# Shaping a nanobody against a UPF0033 domain

The target, a UPF0033 domain-containing protein from Bacillota (possibly just one domain): MKEVDARGLSCPEPLMLTAEALKKFKEPVKVLVTEPHQKMNVEKYARDHGRKAASSETEDGFAVMIE

The starting nanobody: DVQLVESGGGLVQAGGSLRLSCAASGFTFSEHNMYWGRQAPGKGREWVSGITHDSSLKAYASSVKGRFTISRDNAKNTLYLQMNNLKPEDTALYYCARTEVGDGSHTNYWGQGTQVTVSS

A model of the two together, with the target as the first chain:
């Protein structure tokens, strides 16, 4: 599983890093973000591109698991 | 070698418009997502906008949404930022950037920037 650590980053960077990772990696991707709106944007992007996405809370934010 | 050369900055009155360009070389531009960032005097660097390699996603910081438009021309290896309804707080050094993503990490490549100054 590949990881995108976007904690502490501001819009638009977490979403753009997700887009780059999904283009580069065929494996499942875990995206770490700090804010709820970042989590929602990442989930929407993944689903709009035919990938399954689920999220969970972490100690310092959210993890979005993209299959 | 990766080179990003910004142009199109200048002095403009508030409410005016300006179009920035970024000429890219040393990599396959059409395969990379691209960004615009800016840094005002005495402030930290902030991201302004991003665009995917195929233009399918364009994203903006809330401070510029509705006023700025990012675009690209992959045939010309050029990134653009159309800035409308400029405000004095938009005064900054503007630079384009390319990001390379790894597992748990990323690297940013920046241009040298072009100065935008908005007078009231």
């Amino acid at each position: 599983m590949k990881e995108v650590d976007a904690r502490g980053l501001s819009c638009p960077e977490p979403l753009m890093l997700t887009a780059e990772a999904l283009k580069k990696f065929k494996e499942p991707v875990k995206v770490l973000v700090t804010e709820p709106h970042q989590k929602m944007n990442v989930e929407k992007y993944a689903r709009d591109h035919g990938r399954k996405a689920a999220s969970s809370e972490t100690e310092d934010g959210f993890a979005v698991m993209i299959e | 070698d990766v080179q990003l050369v910004e142009s199109g900055g200048g002095l403009v009155q508030a409410g005016g418009s300006l179009r920035l360009s970024c000429a890219a070389s040393g990599f396959t531009f059409s395969e990379h997502n691209m960004y615009w960032g800016r840094q005002a005097p005495g402030k930290g660097r902030e991201w302004v906008s991003g665009i995917t390699h195929d233009s399918s996603l364009k994203a903006y910081a809330s401070s510029v949404k509705g006023r700025f438009t990012i675009s690209r021309d992959n045939a010309k290896n050029t990134l653009y930022l159309q800035m409308n309804n400029l405000k004095p707080e938009d005064t900054a050094l503007y630079y384009c950037a390319r990001t390379e993503v790894g597992d748990g990490s990323h690297t940013n490549y920046w241009g040298q920037g072009t100065q935008v100054t908005v007078s009231s």

The site centres on the target's helical stretch from E13 to K24, where hydrophobic L15, M16 and L17 lie among charged side chains. The nanobody's CDR1 faces this stretch, CDR2 reaches target Y45, and CDR3 extends to the strand at target K2 and E3.

Numbering is sequential along each chain, and residues are the binder's unless marked as the target's. All structures and outcomes here are computed predictions, untested in the laboratory. Each trial mutates the best design so far, called the reference.

## Around target P12, L15 and Y45

What comes of A59M with N108Y, where A59 in CDR2 rests on target P12 and N108 in CDR3 grazes target E13? The modelled interaction gets stronger, and both mutations enter the reference. M59 reaches target L15 as well as P12, while Y108 hydrogen-bonds to target E13. Longer reach may help at either position.

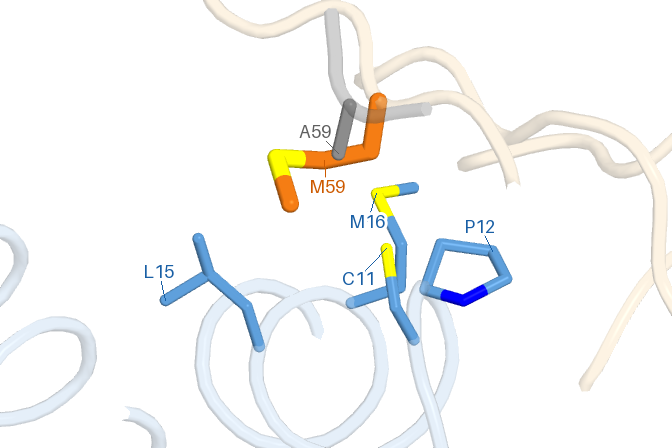
A59M beside target P12, L15 and M16, with the old side chain gray, the new one orange and target residues blue. In every panel, a dashed line is a polar contact in that particular model; some don't hold up in repeat predictions, and the text doesn't count them.

How does L57W fare, replacing a CDR2 leucine that lies against target L15 and Y45? It is superior by the score and is carried forward. Tryptophan keeps both partners and adds target K44, D48 and H49, so its broad ring probably covers this helical surface more fully.

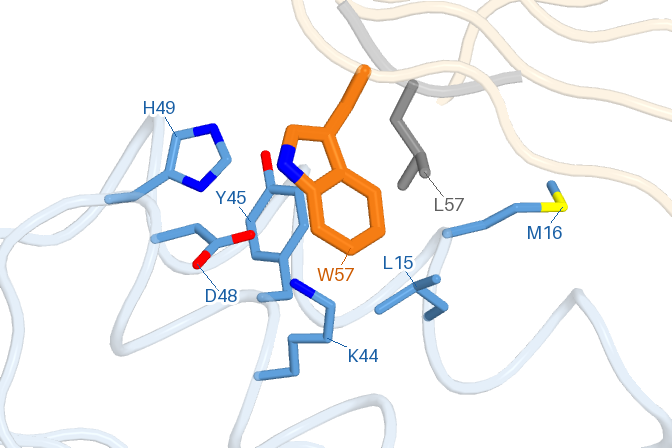
L57W with target L15, K44, Y45, D48 and H49.

What if W57R puts arginine on that same patch? The modelled interaction weakens, and W57 stays. Arginine touches only target Y45, suggesting that a flexible, charged chain substitutes poorly for the ring.

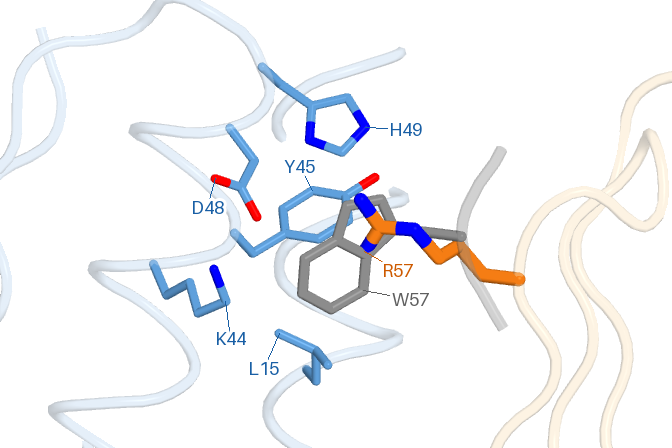
W57R with target K44, Y45, D48 and H49.

What does M59A do, now that methionine lies against target L15 and M16? The variant is inferior by the score. Alanine only brushes target P12. This isolates a contribution from M59, probably through hydrophobic packing.

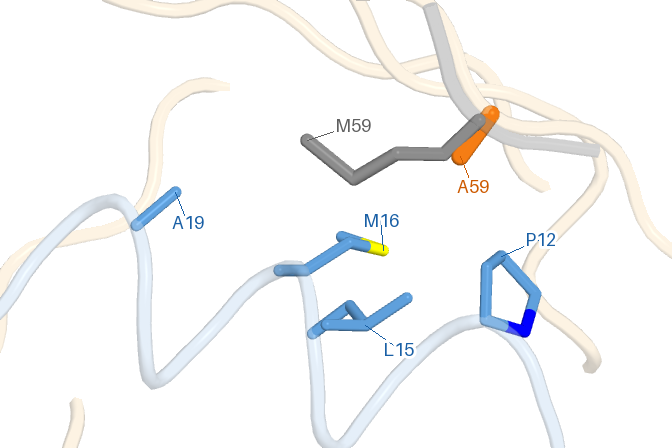
M59A with target P12, L15 and M16.

How does W57R, at the target Y45 patch, combine with G102N, at a CDR3 glycine that skims target E3 and F25? The modelled interaction gets weaker. N102 hydrogen-bonds to target K24, but R57 again keeps only target Y45, which may account for the loss.

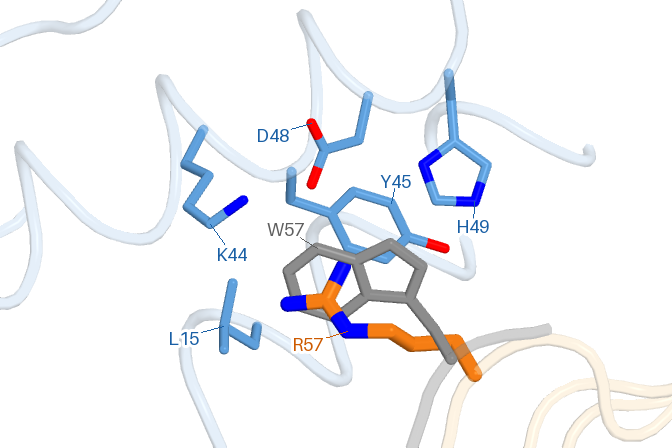
W57R with target L15, Y45 and D48.

## Around target M16 and E20

What follows from N33D with G102L, where N33 in CDR1 hydrogen-bonds to target E20 and G102 lightly meets target E3 and F25? The pair is far inferior by the score, and the binder cannot be placed reliably. Repulsion between aspartate and glutamate is plausible, though no contacts are available to confirm it.

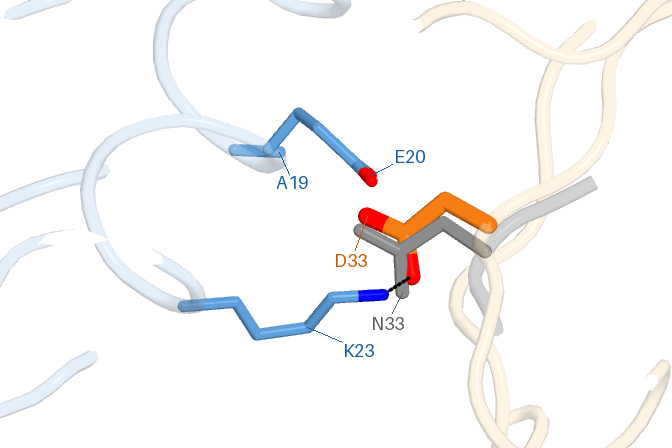
N33D with target A19, E20 and K23.

What if N33Y replaces that partner of target E20 with an aromatic ring? The modelled interaction is about unchanged, so the reference keeps N33. Tyrosine lies against target A19, E20 and K23, and this packing may offset the missing hydrogen bond.

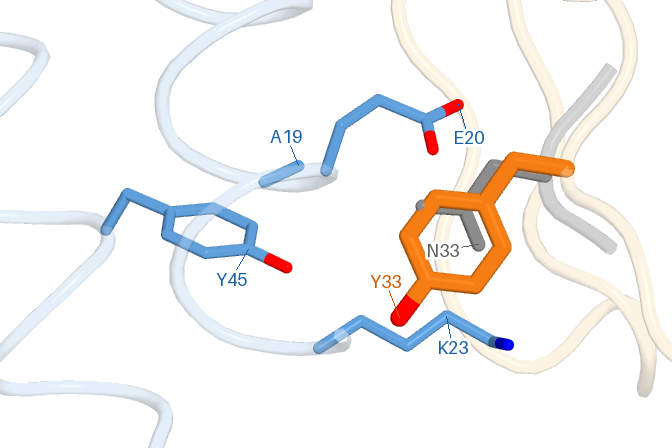
N33Y with target A19, E20 and K23.

What happens with Y35K and V101A? Y35 in CDR1 sits against target M16 and hydrogen-bonds to target E20, while V101 in CDR3 covers target E20, A21 and K24. The modelled interaction becomes much weaker, with no dependable binding geometry. Lost packing at either position could be responsible.

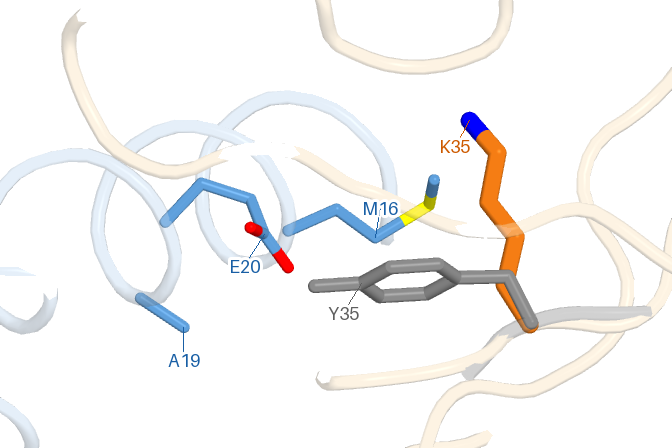
Y35K, laid onto the earlier design's pose, with target M16, A19 and E20.

How do N33E and Y108D fare, replacing the hydrogen-bond partners of target E20 and E13, respectively? They are far inferior by the score, and the binder's placement is uncertain. Each puts an acid near a target glutamate, so repulsion is a likely cause.

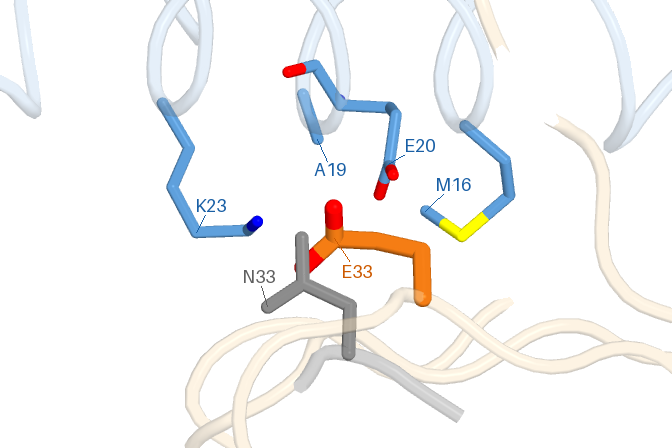
N33E with target M16, E20 and K23.

What does Y35H alone do at the tyrosine spanning target M16 and E20? The modelled interaction weakens sharply, leaving no trustworthy arrangement to inspect. Histidine may be too short and polar to reproduce tyrosine's fit.

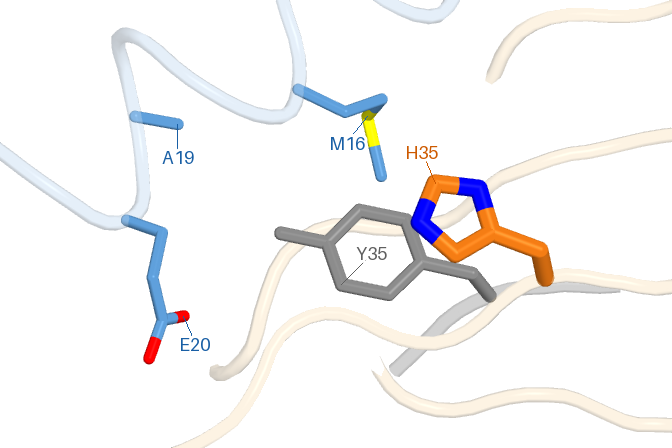
Y35H with target M16, A19 and E20.

What if N33D and Y35G change both CDR1 side chains that hydrogen-bond to target E20? The result is inferior by the score. D33 bonds to the backbone of target E20 but sits near its negative charge, and G35 hardly reaches target M16. Repulsion and lost packing may both contribute.

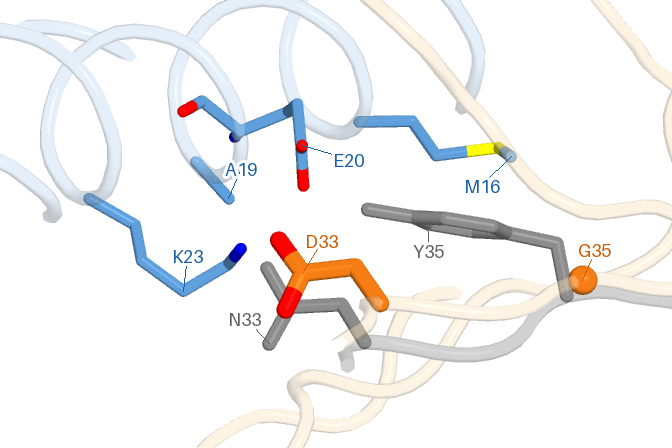
N33D and Y35G with target M16, E20 and K23.

How does N33Y, at the bond to target E20, combine with W57L, at the ring covering the target Y45 patch? The score is about level, and the reference stands. L57 contacts target L15, M16 and Y45. Y33 spreads over target M16, A19, E20 and K23 and hydrogen-bonds to the backbone of target A19, perhaps compensating for the smaller residue at 57.

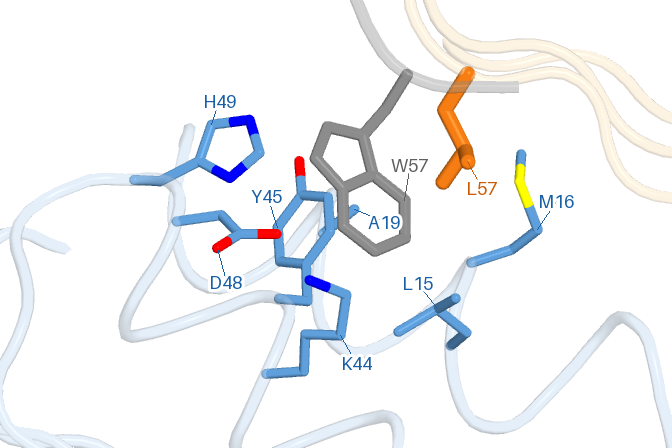
W57L with target L15, M16, Y45 and H49.

What does N33D do by itself, given asparagine's bond to target E20? The modelled interaction gets much weaker. D33 forms a salt bridge with target K23 but lies close to target E20, with which Y35 also loses contact. Since aspartate and asparagine are similar in size, charge is the likely cause. The contacts do not clearly explain why the loss is milder alongside Y35G.

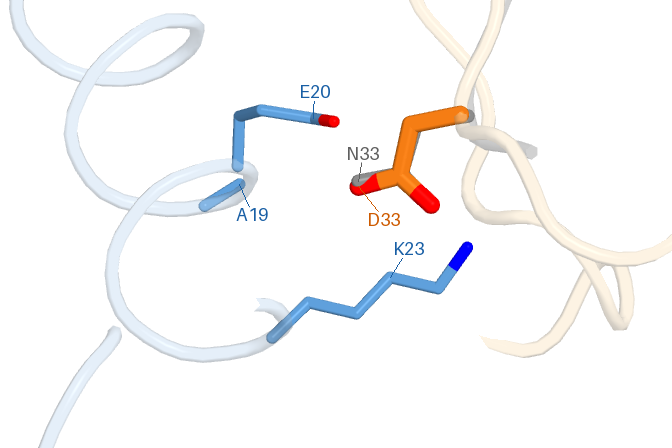
N33D with target A19, E20 and K23.

## Along CDR3

What comes of Y108M, where tyrosine hydrogen-bonds to target E13 and leans on target L17? It is far inferior by the score. Methionine finds no lasting contact, suggesting that the ring, its hydroxyl or both matter here.

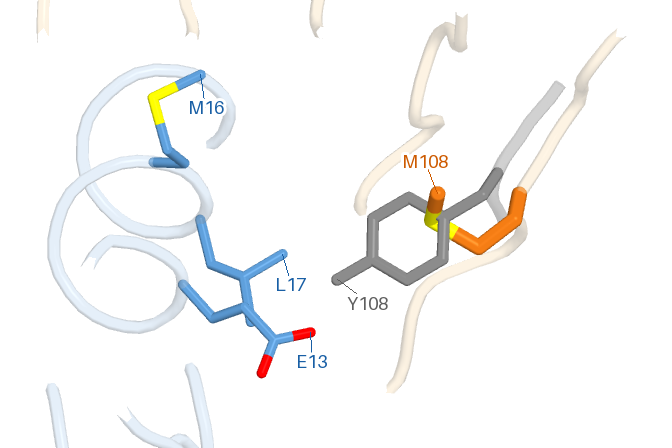
Y108M with target E13, M16 and L17.

How do G102D and D103P affect the loop? G102 grazes target E3 and F25, while D103 rests on target K2 and bonds to the backbone of target E3. The modelled interaction weakens greatly. D102 gains a salt bridge to target K24, but P103 trades the strand contacts for target F25. That trade, or a stiffer loop, may outweigh the new charge pair.

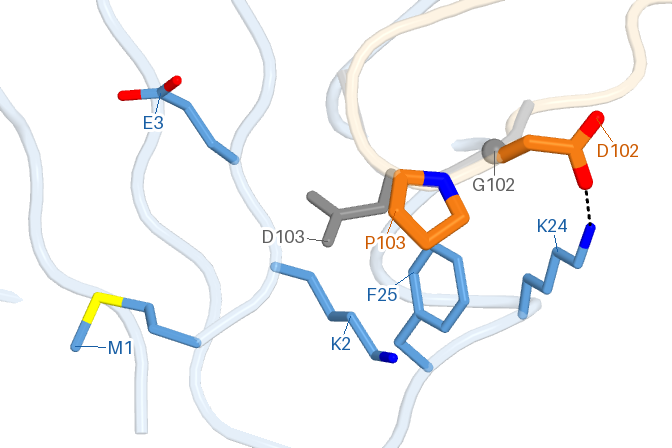
G102D and D103P with target K2, E3, K24 and F25.

What follows from T99I with H106K, where threonine touches target E20 and histidine touches target L17? The pair is far superior by the score and joins the reference. Both positions keep their partners, and framework W47 regains a hydrogen bond to target E13, while some packing elsewhere is lost. These contacts do not explain so large a gain. Isoleucine may fit more snugly, or lysine may suit the nearby target acids, but neither mutation is tested alone.

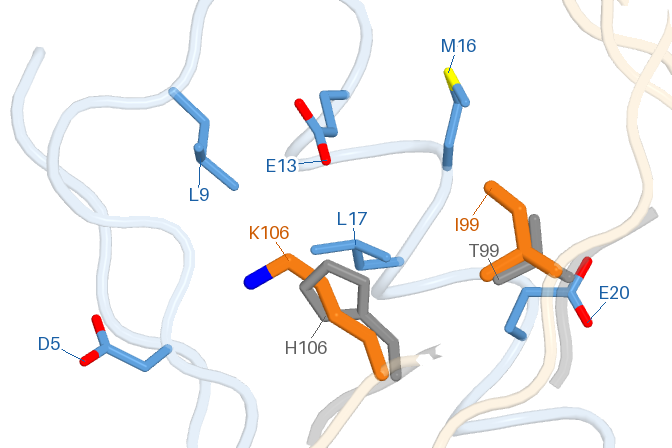
T99I and H106K with target D5, E13, L17 and E20.

What if M59A and K106Y replace the methionine on target L15 and M16 and the lysine on target L17? The modelled interaction gets far weaker. Y106 keeps target L17 and bonds to the backbone of target D5, while A59 scarcely meets target P12. M59A is unfavorable alone, so tyrosine's share of the loss is unclear.

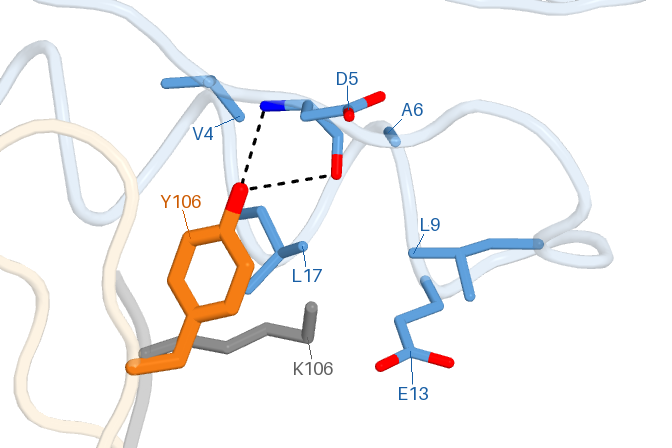
K106Y with target D5, E13 and L17.

How do Y35H and K106F fare, changing the tyrosine on target M16 and E20 and the lysine on target L17? They are far inferior by the score. H35 still touches target M16 and bonds to target E20, and F106 contacts target L9, C11, P12 and L17. However, W47 and Y108 lose their hydrogen bonds to target E13. That may matter, although Y35H alone could account for the decline.

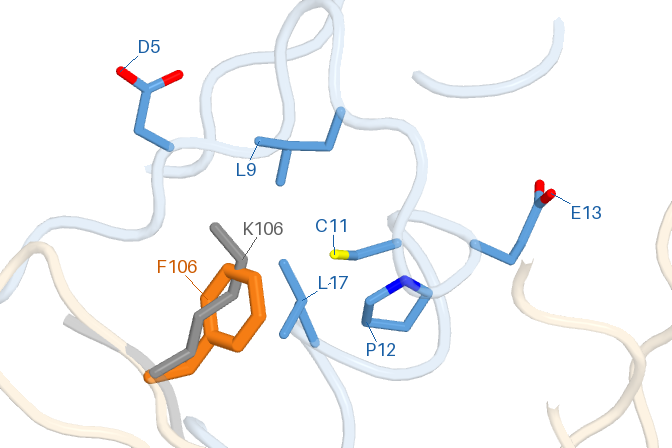
K106F with target L9, C11, P12 and L17.

## The whole interface

The best design carries L57W, A59M, T99I, H106K and N108Y. It is far superior to the start by the score, and its interface is predicted with confidence.

Its sequence: DVQLVESGGGLVQAGGSLRLSCAASGFTFSEHNMYWGRQAPGKGREWVSGITHDSSWKMYASSVKGRFTISRDNAKNTLYLQMNNLKPEDTALYYCARIEVGDGSKTYYWGQGTQVTVSS

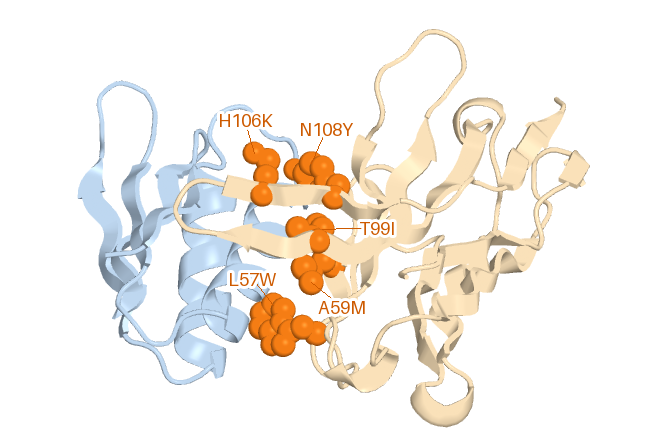
The final complex, with the target pale blue, the binder pale orange and side chains that differ from the start as orange spheres.

The predictions favor substantial hydrophobic side chains in CDR2: tryptophan at 57 over target K44, Y45, D48 and H49, and methionine at 59 against target L15 and M16. They also favor neutral hydrogen-bond donors facing the target's glutamates, with N33 and Y35 at target E20, and W47 and Y108 at target E13. Position 33 tolerates tyrosine, and with it, leucine serves at 57.

In CDR3, the favored design pairs I99 with K106, keeps V101 against the helix and glycine at 102, and holds the target strand through D103 and G104. The predictions argue against an acid at 33, arginine at 57, alanine at 59, and replacing either Y35 or Y108. An added salt bridge or wider packing does not ensure a stronger modelled interaction when existing contacts are lost.